Engineer: The target is an exonuclease domain-containing protein: MLKRKAADVIASLPWPLVMIDFEASSLDPAGYPIEVGLAVWPRPDEPIKGWSALICPTKAWIRDGHWSPASAKVHGLHGRDLVASGWPAERVARTLNAVVWPCGTAWCDGGPYDAQWARMLFRAANVGPTFVLDDWHRLAMTLGKVARERALTRLICRPAKHRARADAEQLLLALADAAEIEVGPVEDLNVARA

The starting nanobody, numbered sequentially along its chain, is: QVQLVETGGGLVQAGGSLRLSCAASGNIFSIEIMGWFRQAPGKQRELVAAIFNSGRTYYADSVKGRFTISRDNTKGSVYLQMNSLKPEDTAVYYCAALERYSKGGTWDYWGRGTQVTVSS

Structure prediction before any mutation:
């Protein structure tokens, strides 16, 4: 009914707004996280900023984990890329903590999969998370029907092939659409060394 | 459960029109979005048009202005009016329904598809 309702709901959230997405070696229970992406929206009048890192798999993940050819087609990553360019689990976990800490919540749309991959990451890092994951879809339900439909229109058009940063950015852009807030081009999030 | 059955496909000359129908049965009141996908031989399946239960619509750029999606919420039926058809529109057209958007954008229910062939 009113665009003010969705904008009011979004304004009342714990800012900055942070979206998180994981890519994994497989959707099998033995799958492990291989890439993480963040999108941060500092204030409604500022650009969304994105960041991602490949995650160097632990020896245990390589030994015991599952690598799906089907998942590889979706993300386009190879184990060689993870070893060559991936960050150690501890560095990734500390970076996530530092980025999300001020608001304490990172939103995701992967449900139990994202939750499991986050747990694997933080366990491998031997670091406690400073934030909770929450469900983007639950948030979207609070916006009202028309606003939620604006957000979903963006998401149903997403390309089939995903990378973690791009997916996290689309979740924030979808909220901006719901609130009818125009945002400029997405910028790079400058993360300090964790 | 929701079942979807497409009708209305066939052979048509370029420039012609077809109207596809999708009959939905089962627990149709849980559906948020219905839509039409198409898949040409050797190509990936693509979303052509979608309609929300509020009447909000989406169209792929390739069909905008030529195709119109509509929905009868009381019957759970969805229609795709396809005008000014081109040979590039040749594909199997699938009706699909989504109860709730989830990761990856996978839709929950699919019809078996109906062939549309557009000849020069």
């Amino acid at each position: 009914m009113l665009k003010r309702k969705a904008a009011d709901v979004i304004a009342s959230l714990p800012w900055p707004l942070v979206m998180i997405d994981f890519e994994a070696s497989s959707l099998d229970p033995a799958g492990y996280p291989i890439e993480v992406g963040l999108a941060v929206w500092p204030r409604p009048d500022e650009p969304i900023k994105g960041w991602s890192a490949l995650i160097c798999p632990t020896k245990a993940w390589i030994r015991d984990g599952h690598w799906s050819p089907a998942s590889a087609k979706v993300h386009g990553l190879h184990g060689r890329d993870l070893v060559a360019s991936g960050w150690p689990a501890e560095r990734v976990a500390r970076t996530l903590n530092a980025v999300v800490w001020p608001c304490g919540t990172a939103w995701c749309d992967g449900g139990p999969y994202d939750a499991q991959w986050a747990r694997m990451l933080f366990r491998a890092a031997n670091v406690g998370p400073t934030f909770v994951l929450d469900d983007w879809h639950r948030l979207a339900m609070t916006l009202g029907k028309v606003a939620r439909e604006r957000a979903l229109t963006r998401l149903i058009c997403r390309p089939a092939k995903h990378r973690a940063r791009a997916d996290a950015e689309q979740l924030l852009l979808a909220l901006a659409d719901a609130a009818e807030i125009e945002v400029g081009p997405v910028e790079d999030l400058n993360v300090a060394r964790a | 459960q929701v079942q979807l059955v497409e009708t209305g496909g066939g052979l048509v000359q370029a420039g012609g029109s077809l109207r596809l129908s999708c009959a939905a049965s089962g627990n149709i009141f849980s559906i948020e979005i219905m839509g039409w996908f198409r898949q040409a031989p050797g190509k990936q399946r693509e979303l052509v048009a979608a309609i929300f239960n509020s009447g909000r619509t989406y169209y792929a750029d390739s069909v905008k202005g030529r195709f119109t999606i509509s929905r009868d919420n009381t019957k759970g039926s969805v229609y795709l009016q396809m005008n000014s058809l081109k040979p590039e529109d040749t594909a199997v057209y699938y009706c699909a329904a989504l109860e709730r958007y989830s990761k990856g954008g996978t839709w929950d229910y699919w019809g078996r598809g109906t062939q549309v062939t557009v000849s020069s």

Analyst: All structures and binding changes here are computed predictions rather than measurements.

Engineer: What does Glu32Tyr + Ser54Lys do in the binder's CDR1 and CDR2?

Analyst: Predicted binding is far weaker. Glu32 forms a salt bridge with target Arg148, and Ser54 hydrogen-bonds to target Glu149. Tyrosine removes the negative charge, and lysine may be too long for serine's place, but the mutant has no reliable pose to confirm either explanation.

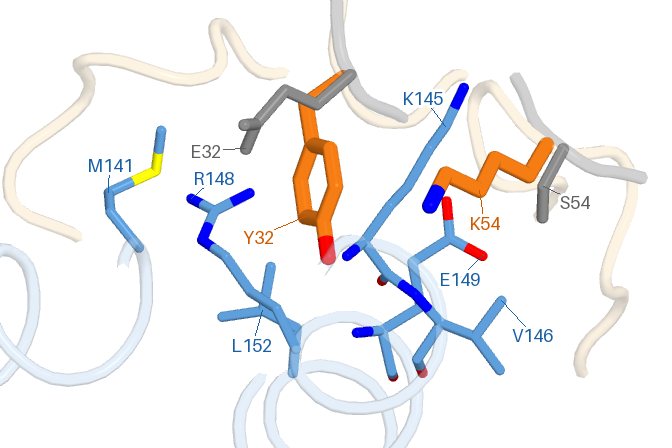
Glu32Tyr + Ser54Lys is overlaid on the earlier pose near target Arg148 and Glu149, with old side chains gray, new ones orange and target residues blue. Only one of the repeated predictions is pictured each time, with dashes for its possible hydrogen bonds; the text goes by what most predictions agree on, which may be fewer bonds.

Engineer: What about Phe52Arg in CDR2 + Gly104Leu in CDR3?

Analyst: It scores far below the start, with no dependable placement. Phe52 rests against the target's helical Glu149, Leu152 and Thr153, a surface that may suit a ring better than a flexible charge. Leucine also adds bulk where glycine only grazes the target.

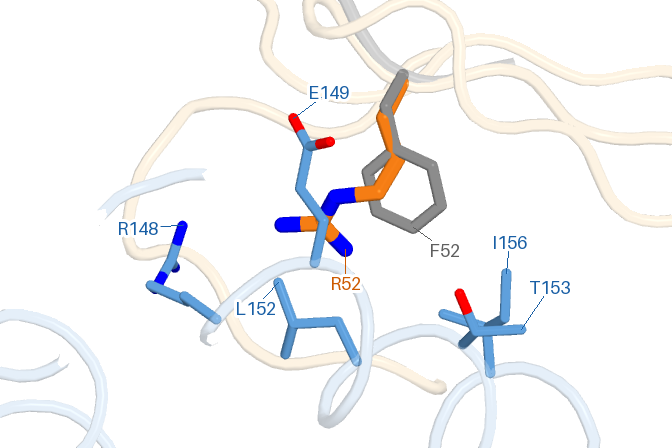
Phe52Arg is overlaid on the earlier pose near target Glu149, Leu152 and Thr153.

Engineer: And Phe52Val + Tyr58Trp + Leu98Phe + Tyr101Phe?

Analyst: This is expected to reduce affinity greatly, and the pose is uncertain. Valine shrinks the side chain at 52, while tryptophan enlarges one lying against target Thr153 and Cys157. Phe101 lacks the hydroxyl of Tyr101, a residue that hydrogen-bonds to target Arg158 and the Leu155 backbone. Any of these could contribute.

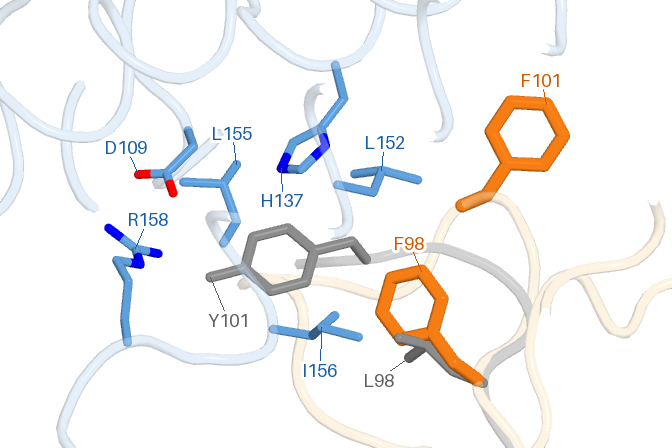
Leu98Phe + Tyr101Phe is overlaid on the earlier pose near target His137, Leu155 and Arg158.

Engineer: How does Tyr101Leu + Thr106Glu fare in CDR3?

Analyst: It scores above the start and becomes the best design so far. Leu101 gives up tyrosine's hydrogen bonds but still touches target Leu155, and its backbone bonds to target His137. Binder Lys103 shifts its packing from target Asp109 to Trp117. Position 106 has no steady contact before or after. The loop may settle more favorably, though neither replacement can take sole credit.

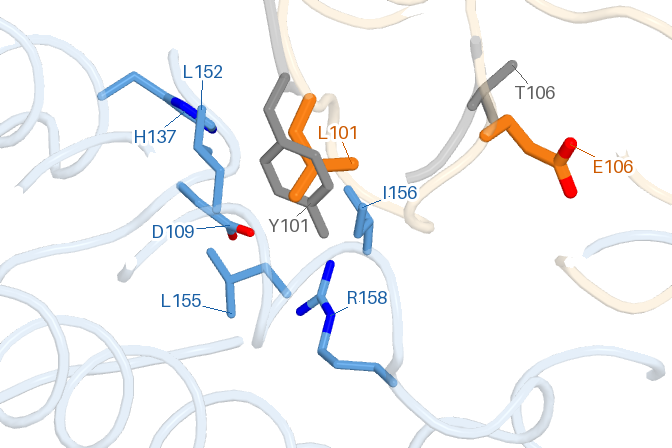
Tyr101Leu + Thr106Glu is shown with target His137, Leu155 and Arg158.

Engineer: Building on that, what does Ser54Ala + Arg100Tyr do?

Analyst: Predicted binding is weaker. Ala54 still bonds to target Glu149 through its backbone. Arg100, however, has a salt bridge with target Asp135 and leans on His137, and tyrosine keeps neither contact. That loss may outweigh the new packing of binder Phe52 and Leu101 against target Ile156.

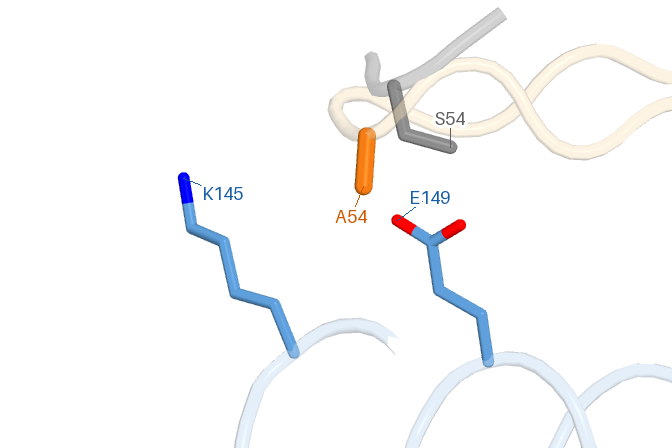
Ser54Ala is shown with target Lys145 and Glu149.

Engineer: What happens with Glu32Pro + Tyr58Asp + Arg100Trp + Leu101Asn?

Analyst: The mutant scores far below the best design so far and cannot be placed confidently. It removes the charges paired with target Arg148 and Asp135, and puts small polar groups where Tyr58 and Leu101 meet target Cys157 and Leu155. Both charge pairing and packing probably suffer.

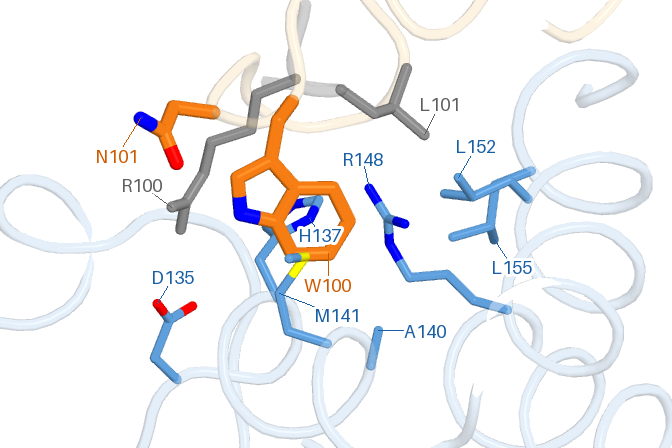
Arg100Trp + Leu101Asn is overlaid on the earlier pose near target Asp135, His137 and Leu155.

Engineer: And Phe29Ser + Asn53Asp + Leu101Tyr + Gly104Val?

Analyst: This is expected to enhance affinity, so all four carry forward alongside Glu106. The restored Tyr101 lies against target His137 and Met141, while Val104 supplies a nonpolar side chain for target Leu155. Binder Ile33 gains contact with target Ile156, and the backbone of binder Ser102 bonds to target His137.

There are apparent costs: Asp53 sits near the like-charged target Glu149, and binder Lys103 loses its contacts with target Phe22, Asp114 and Trp117. Position 29 has no steady contact either way. The added packing plausibly compensates, but no replacement is isolated.

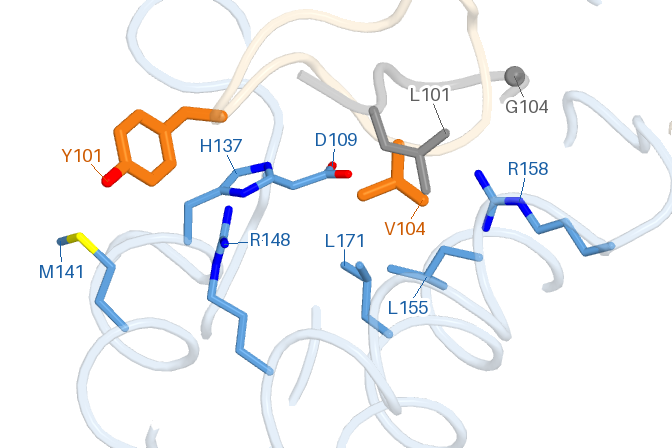
Leu101Tyr + Gly104Val is shown near target His137, Met141 and Leu155, with the old binder overlaid on the new pose.

Engineer: What about Lys103Glu + Trp107Ile in CDR3?

Analyst: Predicted binding is much weaker. In the best design so far, Lys103 forms a salt bridge with target Asp21 and touches Asp109. Glutamate puts a negative charge beside both, probably repelling them. Isoleucine also loses the contact that the larger Trp107 makes with target Ile156.

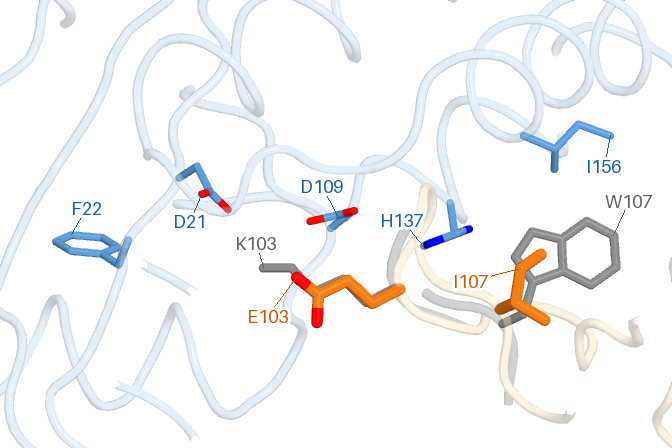
Lys103Glu + Trp107Ile is shown with target Asp21, Asp109 and Ile156.

Engineer: How does Ile33Lys + Phe52Leu + Tyr101Gly + Val104Thr compare?

Analyst: It scores far below the best design so far, without a trustworthy pose. The original residues cover target Ile156, Leu152, Met141 and Leu155, respectively. Each replacement is smaller or more polar, which likely suits those nonpolar partners poorly.

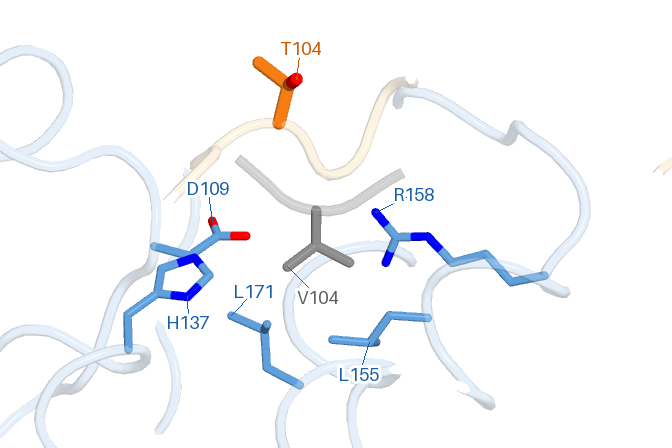
Val104Thr is overlaid on the earlier pose near target Leu155 and Arg158.

Engineer: And Ala50Pro + Arg56Met + Lys103Arg + Gly105Thr?

Analyst: These are expected to reduce affinity. Met56 keeps arginine's packing against target Glu149 and Arg150 but loses the hydrogen bond to Thr153. Arg103, although still positive, loses the salt bridge with target Asp21, and binder Ser102 no longer bonds to target His137. Thr105 only skims the surface. Pro50 packs against target Ile156 and binder Asp53 pairs with target Lys145, apparently without making up the difference.

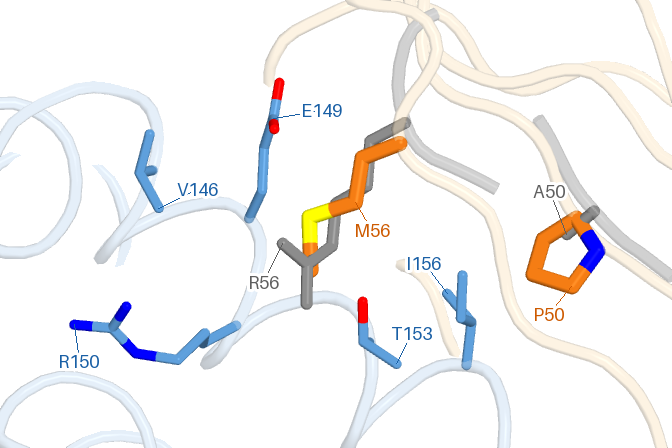
Ala50Pro + Arg56Met is shown with target Glu149, Arg150, Thr153 and Ile156.

Engineer: What does Glu32Trp + Lys103Asp do?

Analyst: Predicted binding is far weaker, and no clear pose emerges. The mutant removes the salt-bridge partners of target Arg148 and Asp21. Aspartate at 103 would probably face the same repulsion as glutamate.

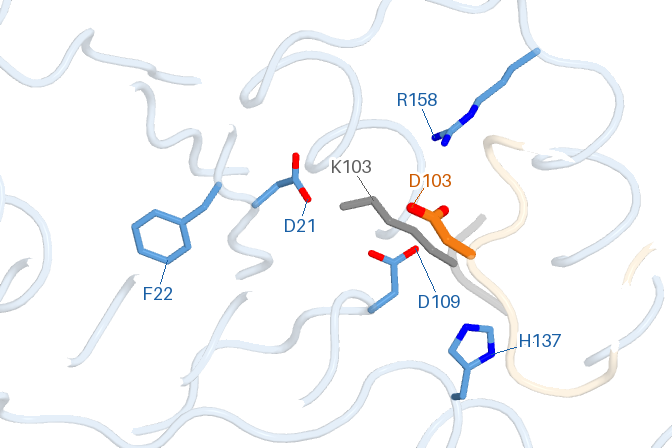
Lys103Asp is overlaid on the earlier pose near target Asp21 and Asp109.

Engineer: How about Ser54Trp + Tyr101Arg?

Analyst: That pair scores far below the best design so far. Trp54 trades the hydrogen bond to target Glu149 for contact with Lys145. Arg101 gains a salt bridge with target Asp135 but leaves His137 and Met141, and binder Ile33 comes off target Ile156. The new charge pair seems a poor exchange for what is lost.

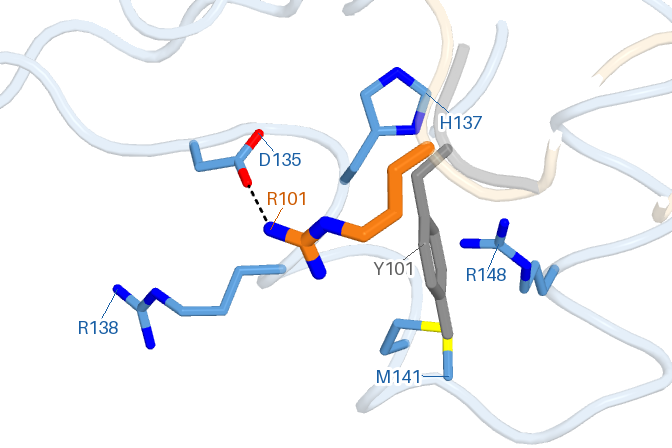
Tyr101Arg is shown with target Asp135, His137 and Met141.

Engineer: And Phe52Ile + Ser54Ile + Arg56Tyr + Ser102Asp?

Analyst: This is expected to reduce affinity sharply. Three CDR2 residues that meet target Glu149 change together, and an acid replaces the serine whose backbone bonds to target His137. Disrupted packing and hydrogen bonding are plausible, but the pose is too uncertain to tell.

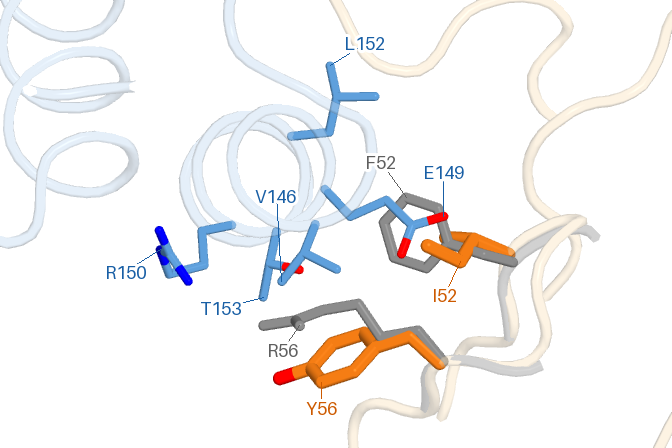
Phe52Ile + Arg56Tyr is overlaid on the earlier pose near target Glu149, Leu152 and Thr153.

Engineer: What happens with Phe52Ala + Tyr101Phe?

Analyst: Predicted binding is much weaker, with no reliable placement. Alanine removes the ring lying against target Glu149 and Leu152, whereas position 101 loses only a hydroxyl. The missing ring is the likelier cause, though the effects cannot be separated.

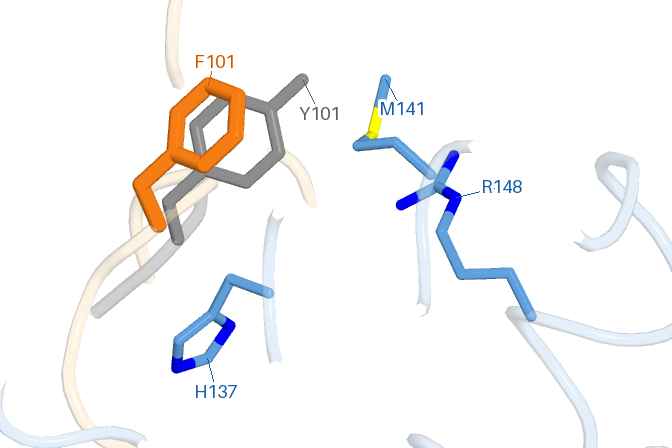
Tyr101Phe is shown with target His137, Met141 and Arg148.

Engineer: And Phe52Leu + Arg56Phe?

Analyst: It scores below the best design so far. Both new residues touch target Glu149, but Leu52 loses target Leu152, and Phe56 loses target Arg150 and the hydrogen bond to Thr153. Binder Ile33 also leaves target Ile156. Binder Asp53 no longer sits close to target Glu149, yet that relief appears too small to compensate.

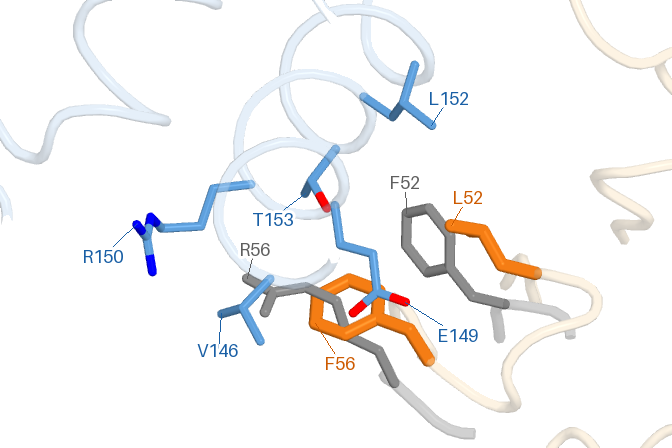
Phe52Leu + Arg56Phe is shown with target Glu149, Arg150, Leu152 and Thr153.

Engineer: Which design is best overall?

Analyst: The one carrying Phe29Ser + Asn53Asp + Gly104Val + Thr106Glu. It scores above the start, and its interface is predicted with moderate confidence: QVQLVETGGGLVQAGGSLRLSCAASGNISSIEIMGWFRQAPGKQRELVAAIFDSGRTYYADSVKGRFTISRDNTKGSVYLQMNSLKPEDTAVYYCAALERYSKVGEWDYWGRGTQVTVSS

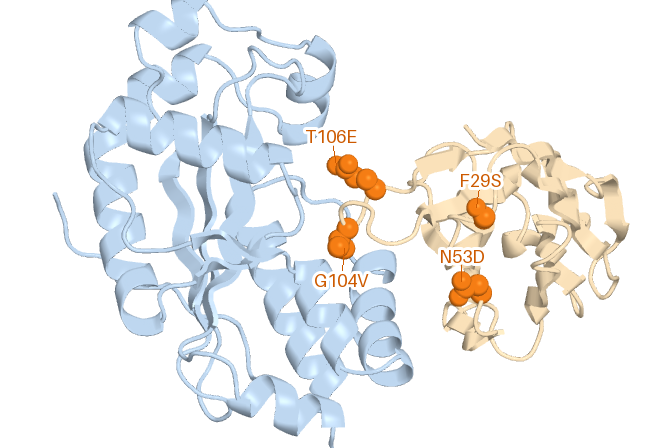
The whole final complex is shown with the target pale blue, the binder pale orange and side chains that differ from the start as orange spheres.

Engineer: What does this target want from a binder?

Analyst: The predictions favor nonpolar packing along the target's helical surface, flanked by matched charges. That means an aromatic ring at binder 52 for target Leu152, Tyr101 for target His137 and Met141, Val104 for target Leu155, and Tyr58 for target Cys157. Binder Ile33, Leu47 and Trp107 gather around target Ile156. Leucine also serves at 101 in a different loop context.

For polar contacts, they favor an acid at binder 32 for target Arg148, lysine at 103 for target Asp21, a small hydrogen-bonding residue at 54 for target Glu149, and Arg56 for target Thr153.

Because replacements always come in groups, each preference is an inference. With that caution, the predictions argue against acids at binder 103, bulk at 54, losing the ring at 52, and giving up the salt bridge at 32 or the hydrogen bond at 56.